Side-chain swaps in a minibinder against a sigma-70 family factor

The target was an RNA polymerase sigma factor of the sigma-70 family, from Actinomycetota.

Target sequence: MTPFETVVAEHGATVLRVCRAVAGPDHADDAWSETFLAAMTAYPDLPPDANVQAWLVTIARRKAIDTHRARTRSRTHPTDRLPERPTREGRPGSWERDLWEALGDLPAKQQSAVIYHHIAGLPHTEVAALLGGTPAAARRAASDGIARLRRTYAEEAAR

Starting binder sequence: MSLIEKLMSELREEVKKNGLNEETKKLLKEIVSVVKEEEEGDSFESILKRVILNDDDDEEEEEQ

A model of the two together, with the target as the first chain:
Amino acid sequence: MTPFETVVAEHGATVLRVCRAVAGPDHADDAWSETFLAAMTAYPDLPPDANVQAWLVTIARRKAIDTHRARTRSRTHPTDRLPERPTREGRPGSWERDLWEALGDLPAKQQSAVIYHHIAGLPHTEVAALLGGTPAAARRAASDGIARLRRTYAEEAAR
Amino acid sequence: MSLIEKLMSELREEVKKNGLNEETKKLLKEIVSVVKEEEEGDSFESILKRVILNDDDDEEEEEQ
């Protein structure tokens, strides 16, 4: 069994990426810390054949969701905030923030599949185990999530 | 051996002895800072942008 300290060194960056994607930049550090505190306590009981990365990502998503719920969930309705002259803004930072918000607006299974597969790097077989379905369903959920994000980006890029 | 491993080992000892306290909070902040400094690879925004623009979700053919 890999020493827990080594697990933190090997997976810490991936977990931070997941925490940023779910909790946002202001709460990612707290979500990361809570993830590894919980993992530290539970690691001795982890089955020796378990996928440690998948296990950590599951904890990270739960902790990040908890910090996300603590945020005010006010979203500007897209129609209300839709800029009729969005045009020449093109700033990378604002596009990336819009992407984070769009990720948060995905239906839950699509959001989970995108986070687990594309952001955390888990194969669809592992994502299926986490979501409780088939690998084909996990692949479809991830593809549908990307297609939805792509629509948002295509509209922004066309302007 | 790594700095992250050393700090995490110190955190574990402190939690075991004294539970969660101000020292464990300081150690966690240090560990996160080191993770951020050693962070390589893409942000989630860069990853998703690449997938959105390039349809990378169908790259399985190259891997066999």

All structures and changes in binding were predicted by computer, not measured in the laboratory.

1. M8F, I31V and E39I left the modelled interaction about level with the starting binder, which remained the template (the best design so far). F8 in helix 1 added contact with target F36 and M40, and V31 in helix 2 stayed against target W32. Loop residue I39 traded a salt bridge to target R20 for packing along target A13, L16, R17 and R20. The extra contacts brought no net benefit.

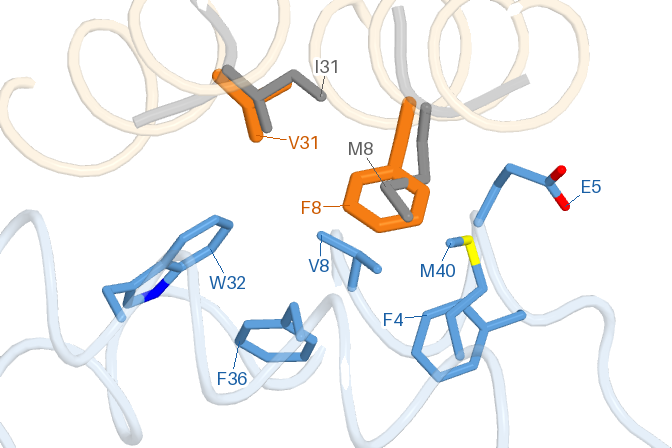
M8F and I31V, old side chains gray and new ones orange, with target F4, V8, W32, F36 and M40 in blue. Each close-up shows one of several predicted models, with close polar atoms joined by dashes; the text follows the consensus of the predictions, so the two can differ.

2. M8F, R12M and E61F strengthened the modelled interaction, and this design became the template. F8 again reached target F36. M12 gave up a salt bridge to target E5 but lay against target F4 and M40, while F61 in the tail found no lasting partner. Methionine may suit that nonpolar patch better than arginine, although its effect was not isolated.

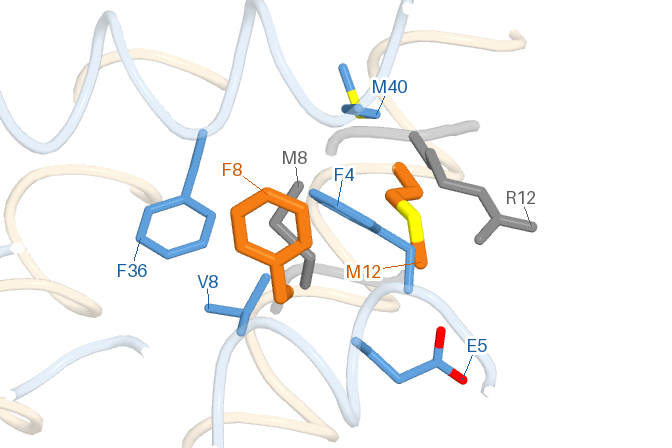
M8F and R12M with target F4, E5, V8, F36 and M40.

3. S43N, D58H and Q64F made little difference to the modelled interaction and were not kept. All lay in loops with little hold on the target. N43 only grazed target R17 and R20, H58 lost a marginal contact with target R139, and position 64 stayed free.

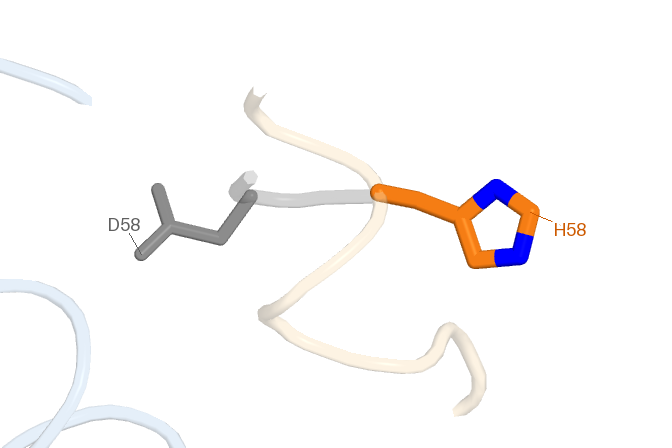
D58H, with the old binder laid onto the new pose and no target residue near enough to draw.

4. With E5A, D42N and K49R, the modelled interaction was essentially unchanged, and the template stood. A5 lost the hydrogen bond to target T6, suggesting that this bond was dispensable. Like their predecessors, N42 skimmed target R17 and R49 rested on target W95.

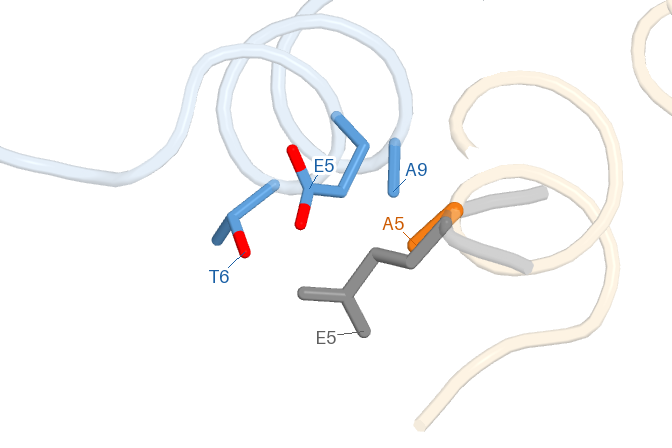
E5A with target E5, T6 and A9.

5. I52W, D58L and Q64H left the modelled interaction about as strong and were dropped. In helix 3, W52 still met target L149 and R150, but the backbone hydrogen bond to the latter was lost. Binder F44 also parted from target W100 and I119, and neither tail swap engaged the target. The larger ring offered no evident advantage.

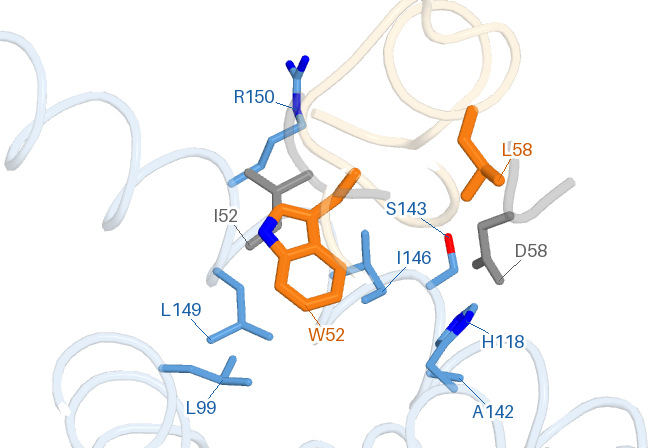
I52W and D58L with target L99, H118, I146, L149 and R150.

6. F8M, L28S and F44I weakened the modelled interaction and were discarded. M8 lost target F36, and S28 scarcely reached target S33 and L37, where leucine had nestled. In helix 3, I44 lacked the phenylalanine's contacts with target R20, E96, W100 and I119. Reduced nonpolar packing probably mattered, but no single swap could be blamed.

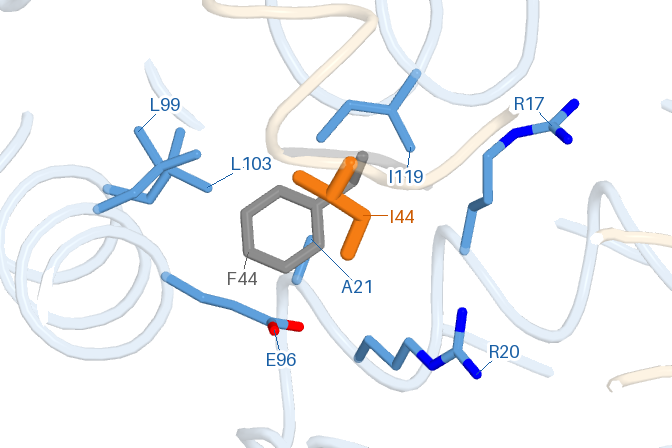
F44I with target R17, R20, A21, E96, L99 and I119.

7. After I4K, I47M and D56G, the modelled interaction was weaker, so the template stayed. K4 kept target A9 but lost target V8, M47 remained on target R17, and G56 merely brushed target R150. Placing a charge beside the nonpolar valine was a plausible cause.

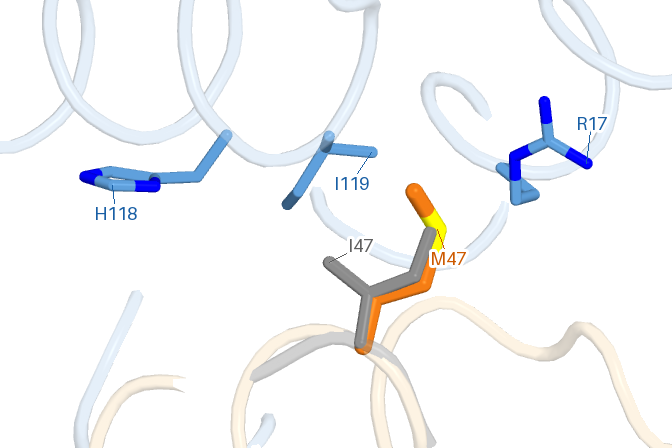
I47M with target R17, H118 and I119.

8. F8M, M12I and L28H made the modelled interaction far weaker and were rejected. M8 lost target F36 and I12 lost target F4, loosening helix 1 from these aromatic residues. H28 kept target S33 and L37, though its polar ring may fit poorly there. The contacts did not fully explain so large a decline.

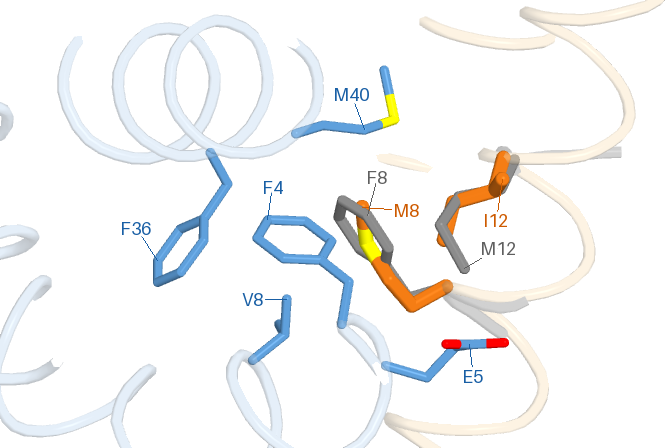
F8M and M12I with target F4, E5, V8, F36 and M40.

9. The design with E5Q, L28V and D42K had a weaker modelled interaction and was set aside. Q5 preserved the hydrogen bond to target T6, and K42 stayed at the fringe of target R17. V28 no longer reached target L37. That gap, or the lysine's positive charge near an arginine, could account for the result.

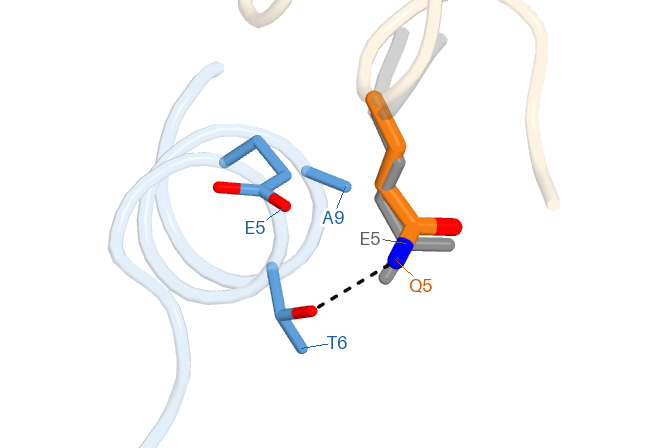
E5Q with target E5, T6 and A9.

10. M12W, E45A and L53Q weakened the modelled interaction and were not carried forward. W12 held target M40 but lost target F4 and E5. In helix 3, A45 lost target L99 and Q53 came away from target W95. Each swap removed contact with a hydrophobic residue, apparently outweighing gains such as a salt bridge from binder E39 to target R17.

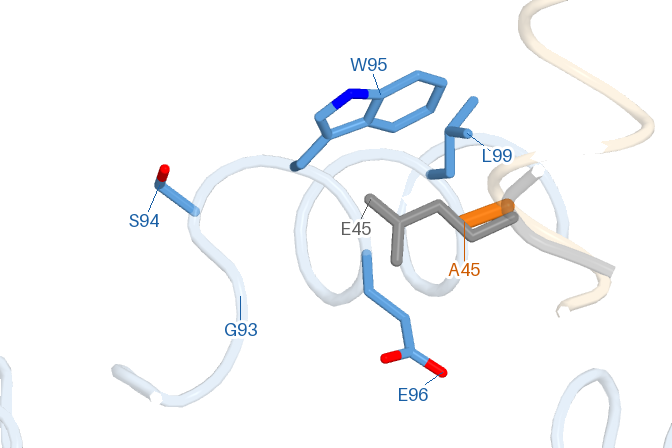
E45A with target W95, E96 and L99.

11. With V15S, E39H and L48D, the modelled interaction grew weaker, and the template was retained. S15 had little hold on target M40, while H39 settled against target A13. D48 lost the leucine's contacts with target V114 and I119, and binder F44 left target L99 and I119. A carboxylate probably suited this hydrophobic surface poorly, though the serine may have contributed.

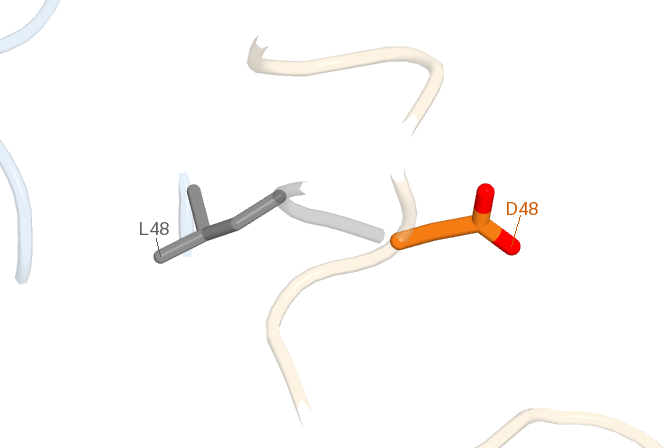
L48D, with the old binder laid onto the new pose and no target residue near enough to draw.

12. I4V, E45L and F61T produced no clear change in the modelled interaction and were not adopted. V4 preserved the nonpolar contact with target V8 and A9, and T61 stayed free. E45L removed a negative charge near target E96 and exchanged target W95 for W100 while keeping target L99. Any relief of charge repulsion gave no net gain.

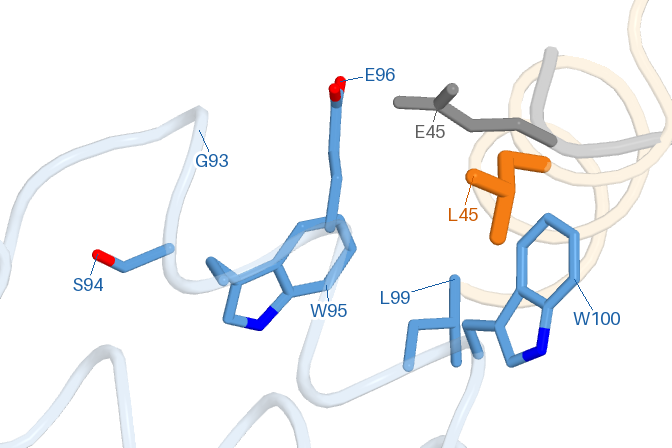
E45L with target W95, E96, L99 and W100.

13. F8H, L28I and D58N gave a much weaker modelled interaction and were discarded. The binder could not be placed reliably, so its contacts offered no explanation. In the template, F8 had lain against target F4, E5, V8 and F36, and L28 against target S33 and L37. Either site might have been disturbed.

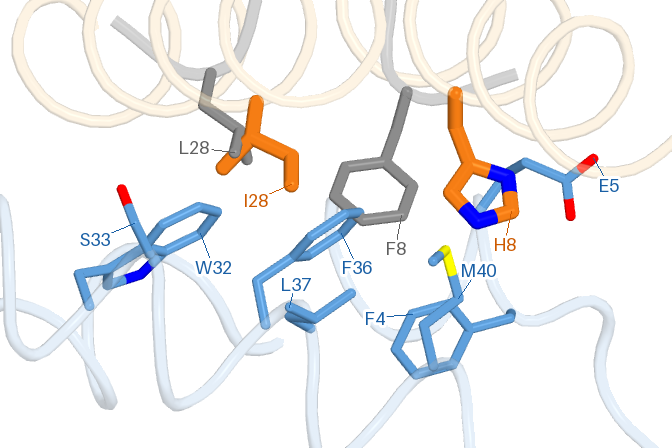
F8H and L28I with target F4, W32, S33, F36, L37 and M40.

14. E5R, F8V and L28F weakened the modelled interaction, leaving the template in place. R5 lost the hydrogen bond to target T6, and the new valine lost target F4 and F36. F28 added target F36 to the leucine's contacts, while binder V35 left target G12. The ring may have displaced helix 2, but the helix 1 swaps could also have been responsible.

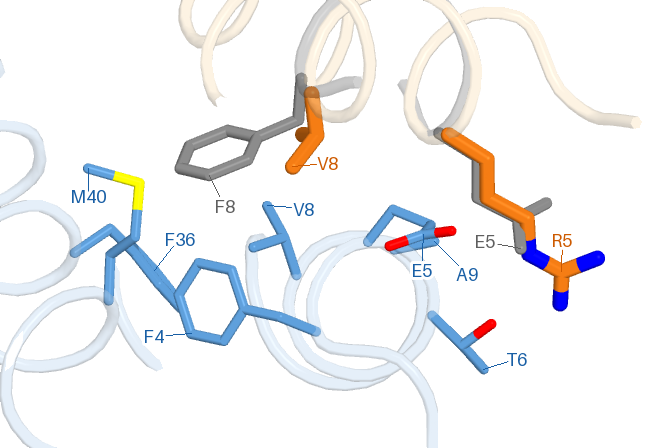
F8V and E5R with target F4, E5, T6, V8 and F36.

15. Under V34L, D58E and E62D, the modelled interaction held about steady, and the template did not change. None of the new side chains made lasting contact, and of the old ones only D58 had grazed target R139. These conservative swaps appeared to lie outside the main interface.

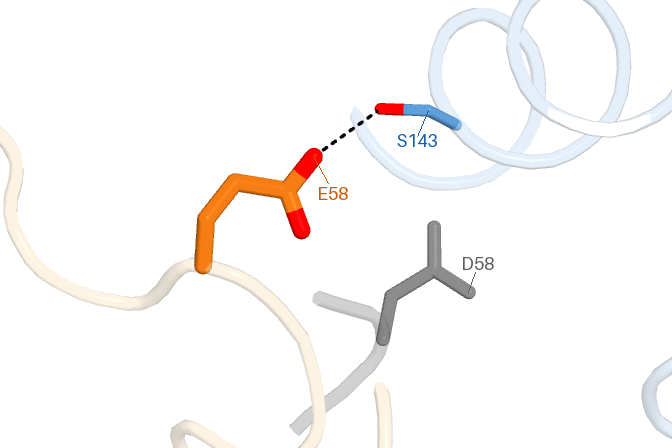
D58E with target S143, the old binder laid onto the new pose.

16. F8W, L28V and F61W yielded a weaker modelled interaction and were dropped. W8 spread further, onto target W32, L37 and M40, while W61 stayed free. However, V28 again lost target L37, binder M12 lost target F4, and binder V15 lost target M40. Tryptophan may have crowded its neighbours, or the shorter residue at 28 may have been the cause.

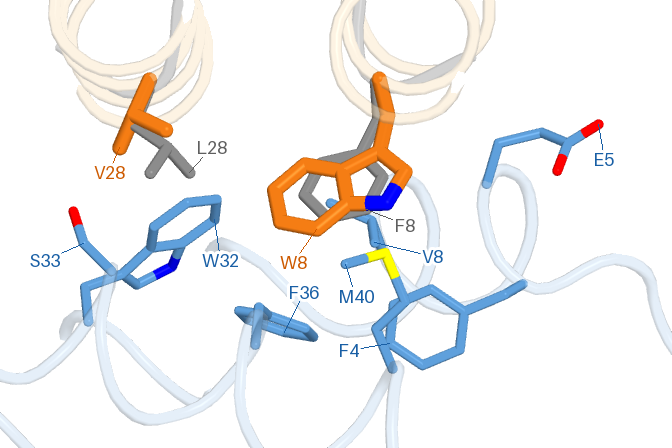
F8W and L28V with target F4, V8, W32, S33, F36 and M40.

17. F8D, K49M and Q64W left the modelled interaction roughly the same and were not kept. D8 shed the ring's packing and binder E5 lost its hydrogen bond, although binder L7 moved onto target F4 and E5. M49 kept target W95 and added target Y153, while W64 found no partner. Either the ring at 8 was dispensable or the new contacts offset its loss.

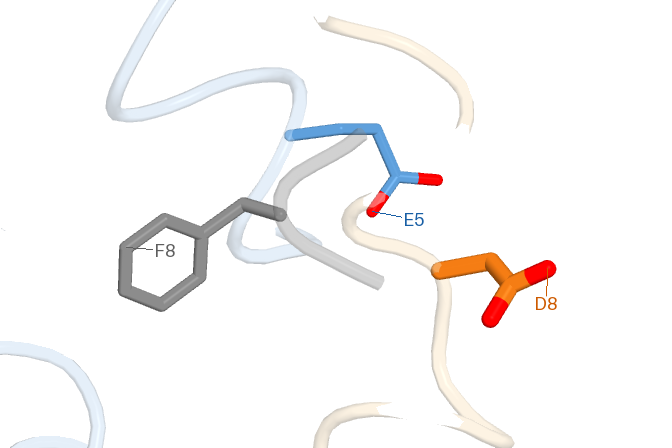
F8D with target E5, the old binder laid onto the new pose.

18. F8A, K49L and D56R made the modelled interaction stronger, and this design became the template. A8 kept target E5 and V8 but lost target F4 and F36, and R56 made no stable contact. L49, like methionine before it, spanned target W95 and Y153, whereas lysine and arginine had met only the tryptophan. A nonpolar side chain plausibly suited these aromatic residues, though K49L was not tested alone.

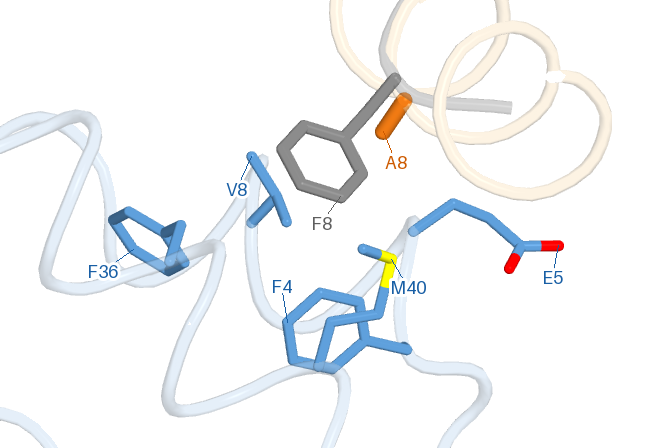
F8A with target F4, E5, V8, F36 and M40.

Design 18 was the best overall, differing from the start by M8A, R12M, K49L, D56R and E61F. Its interface was predicted with confidence, and its modelled interaction was far stronger than that of the starting binder.

Final binder sequence: MSLIEKLASELMEEVKKNGLNEETKKLLKEIVSVVKEEEEGDSFESILLRVILNDRDDEEFEEQ

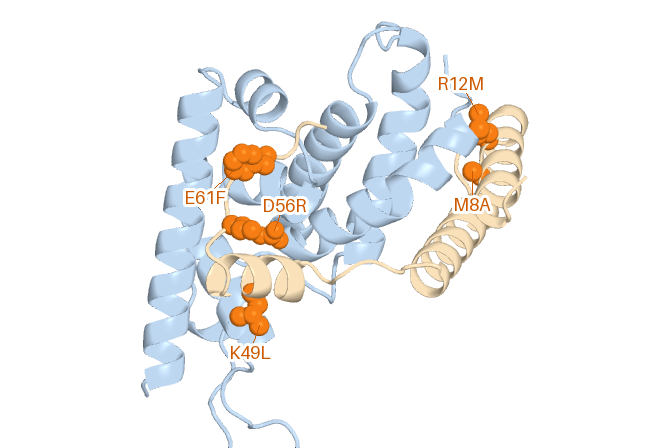
The final complex, target pale blue and binder pale orange, with side chains that differ from the start as orange spheres.

The predictions favored nonpolar contact from all three binder helices, although the grouped swaps made each preference an inference. In helix 1, they favored isoleucine or valine at 4 against target V8 and A9, methionine at 12 against target F4 and M40, and valine at 15 against target M40. Alanine sufficed at 8 in the best design. In helix 2, they favored leucine at 28 against target S33 and L37, since every design that replaced it fared worse. In helix 3, they favored phenylalanine at 44 against target W100 and I119, leucine at 48 against target I119, and leucine at 49 across target W95 and Y153. Around these, the best design had salt bridges from binder K36, E39, D57 and D58 to target D29, R20, R150 and R139, respectively, though E39 and D58 had been replaced without evident cost.

The predictions argued against charge at binder positions 4 and 48, polar residues at 15, 28 and 53, isoleucine or tryptophan at 12, and extra bulk at 8. Swaps in the tail showed no clear benefit of their own.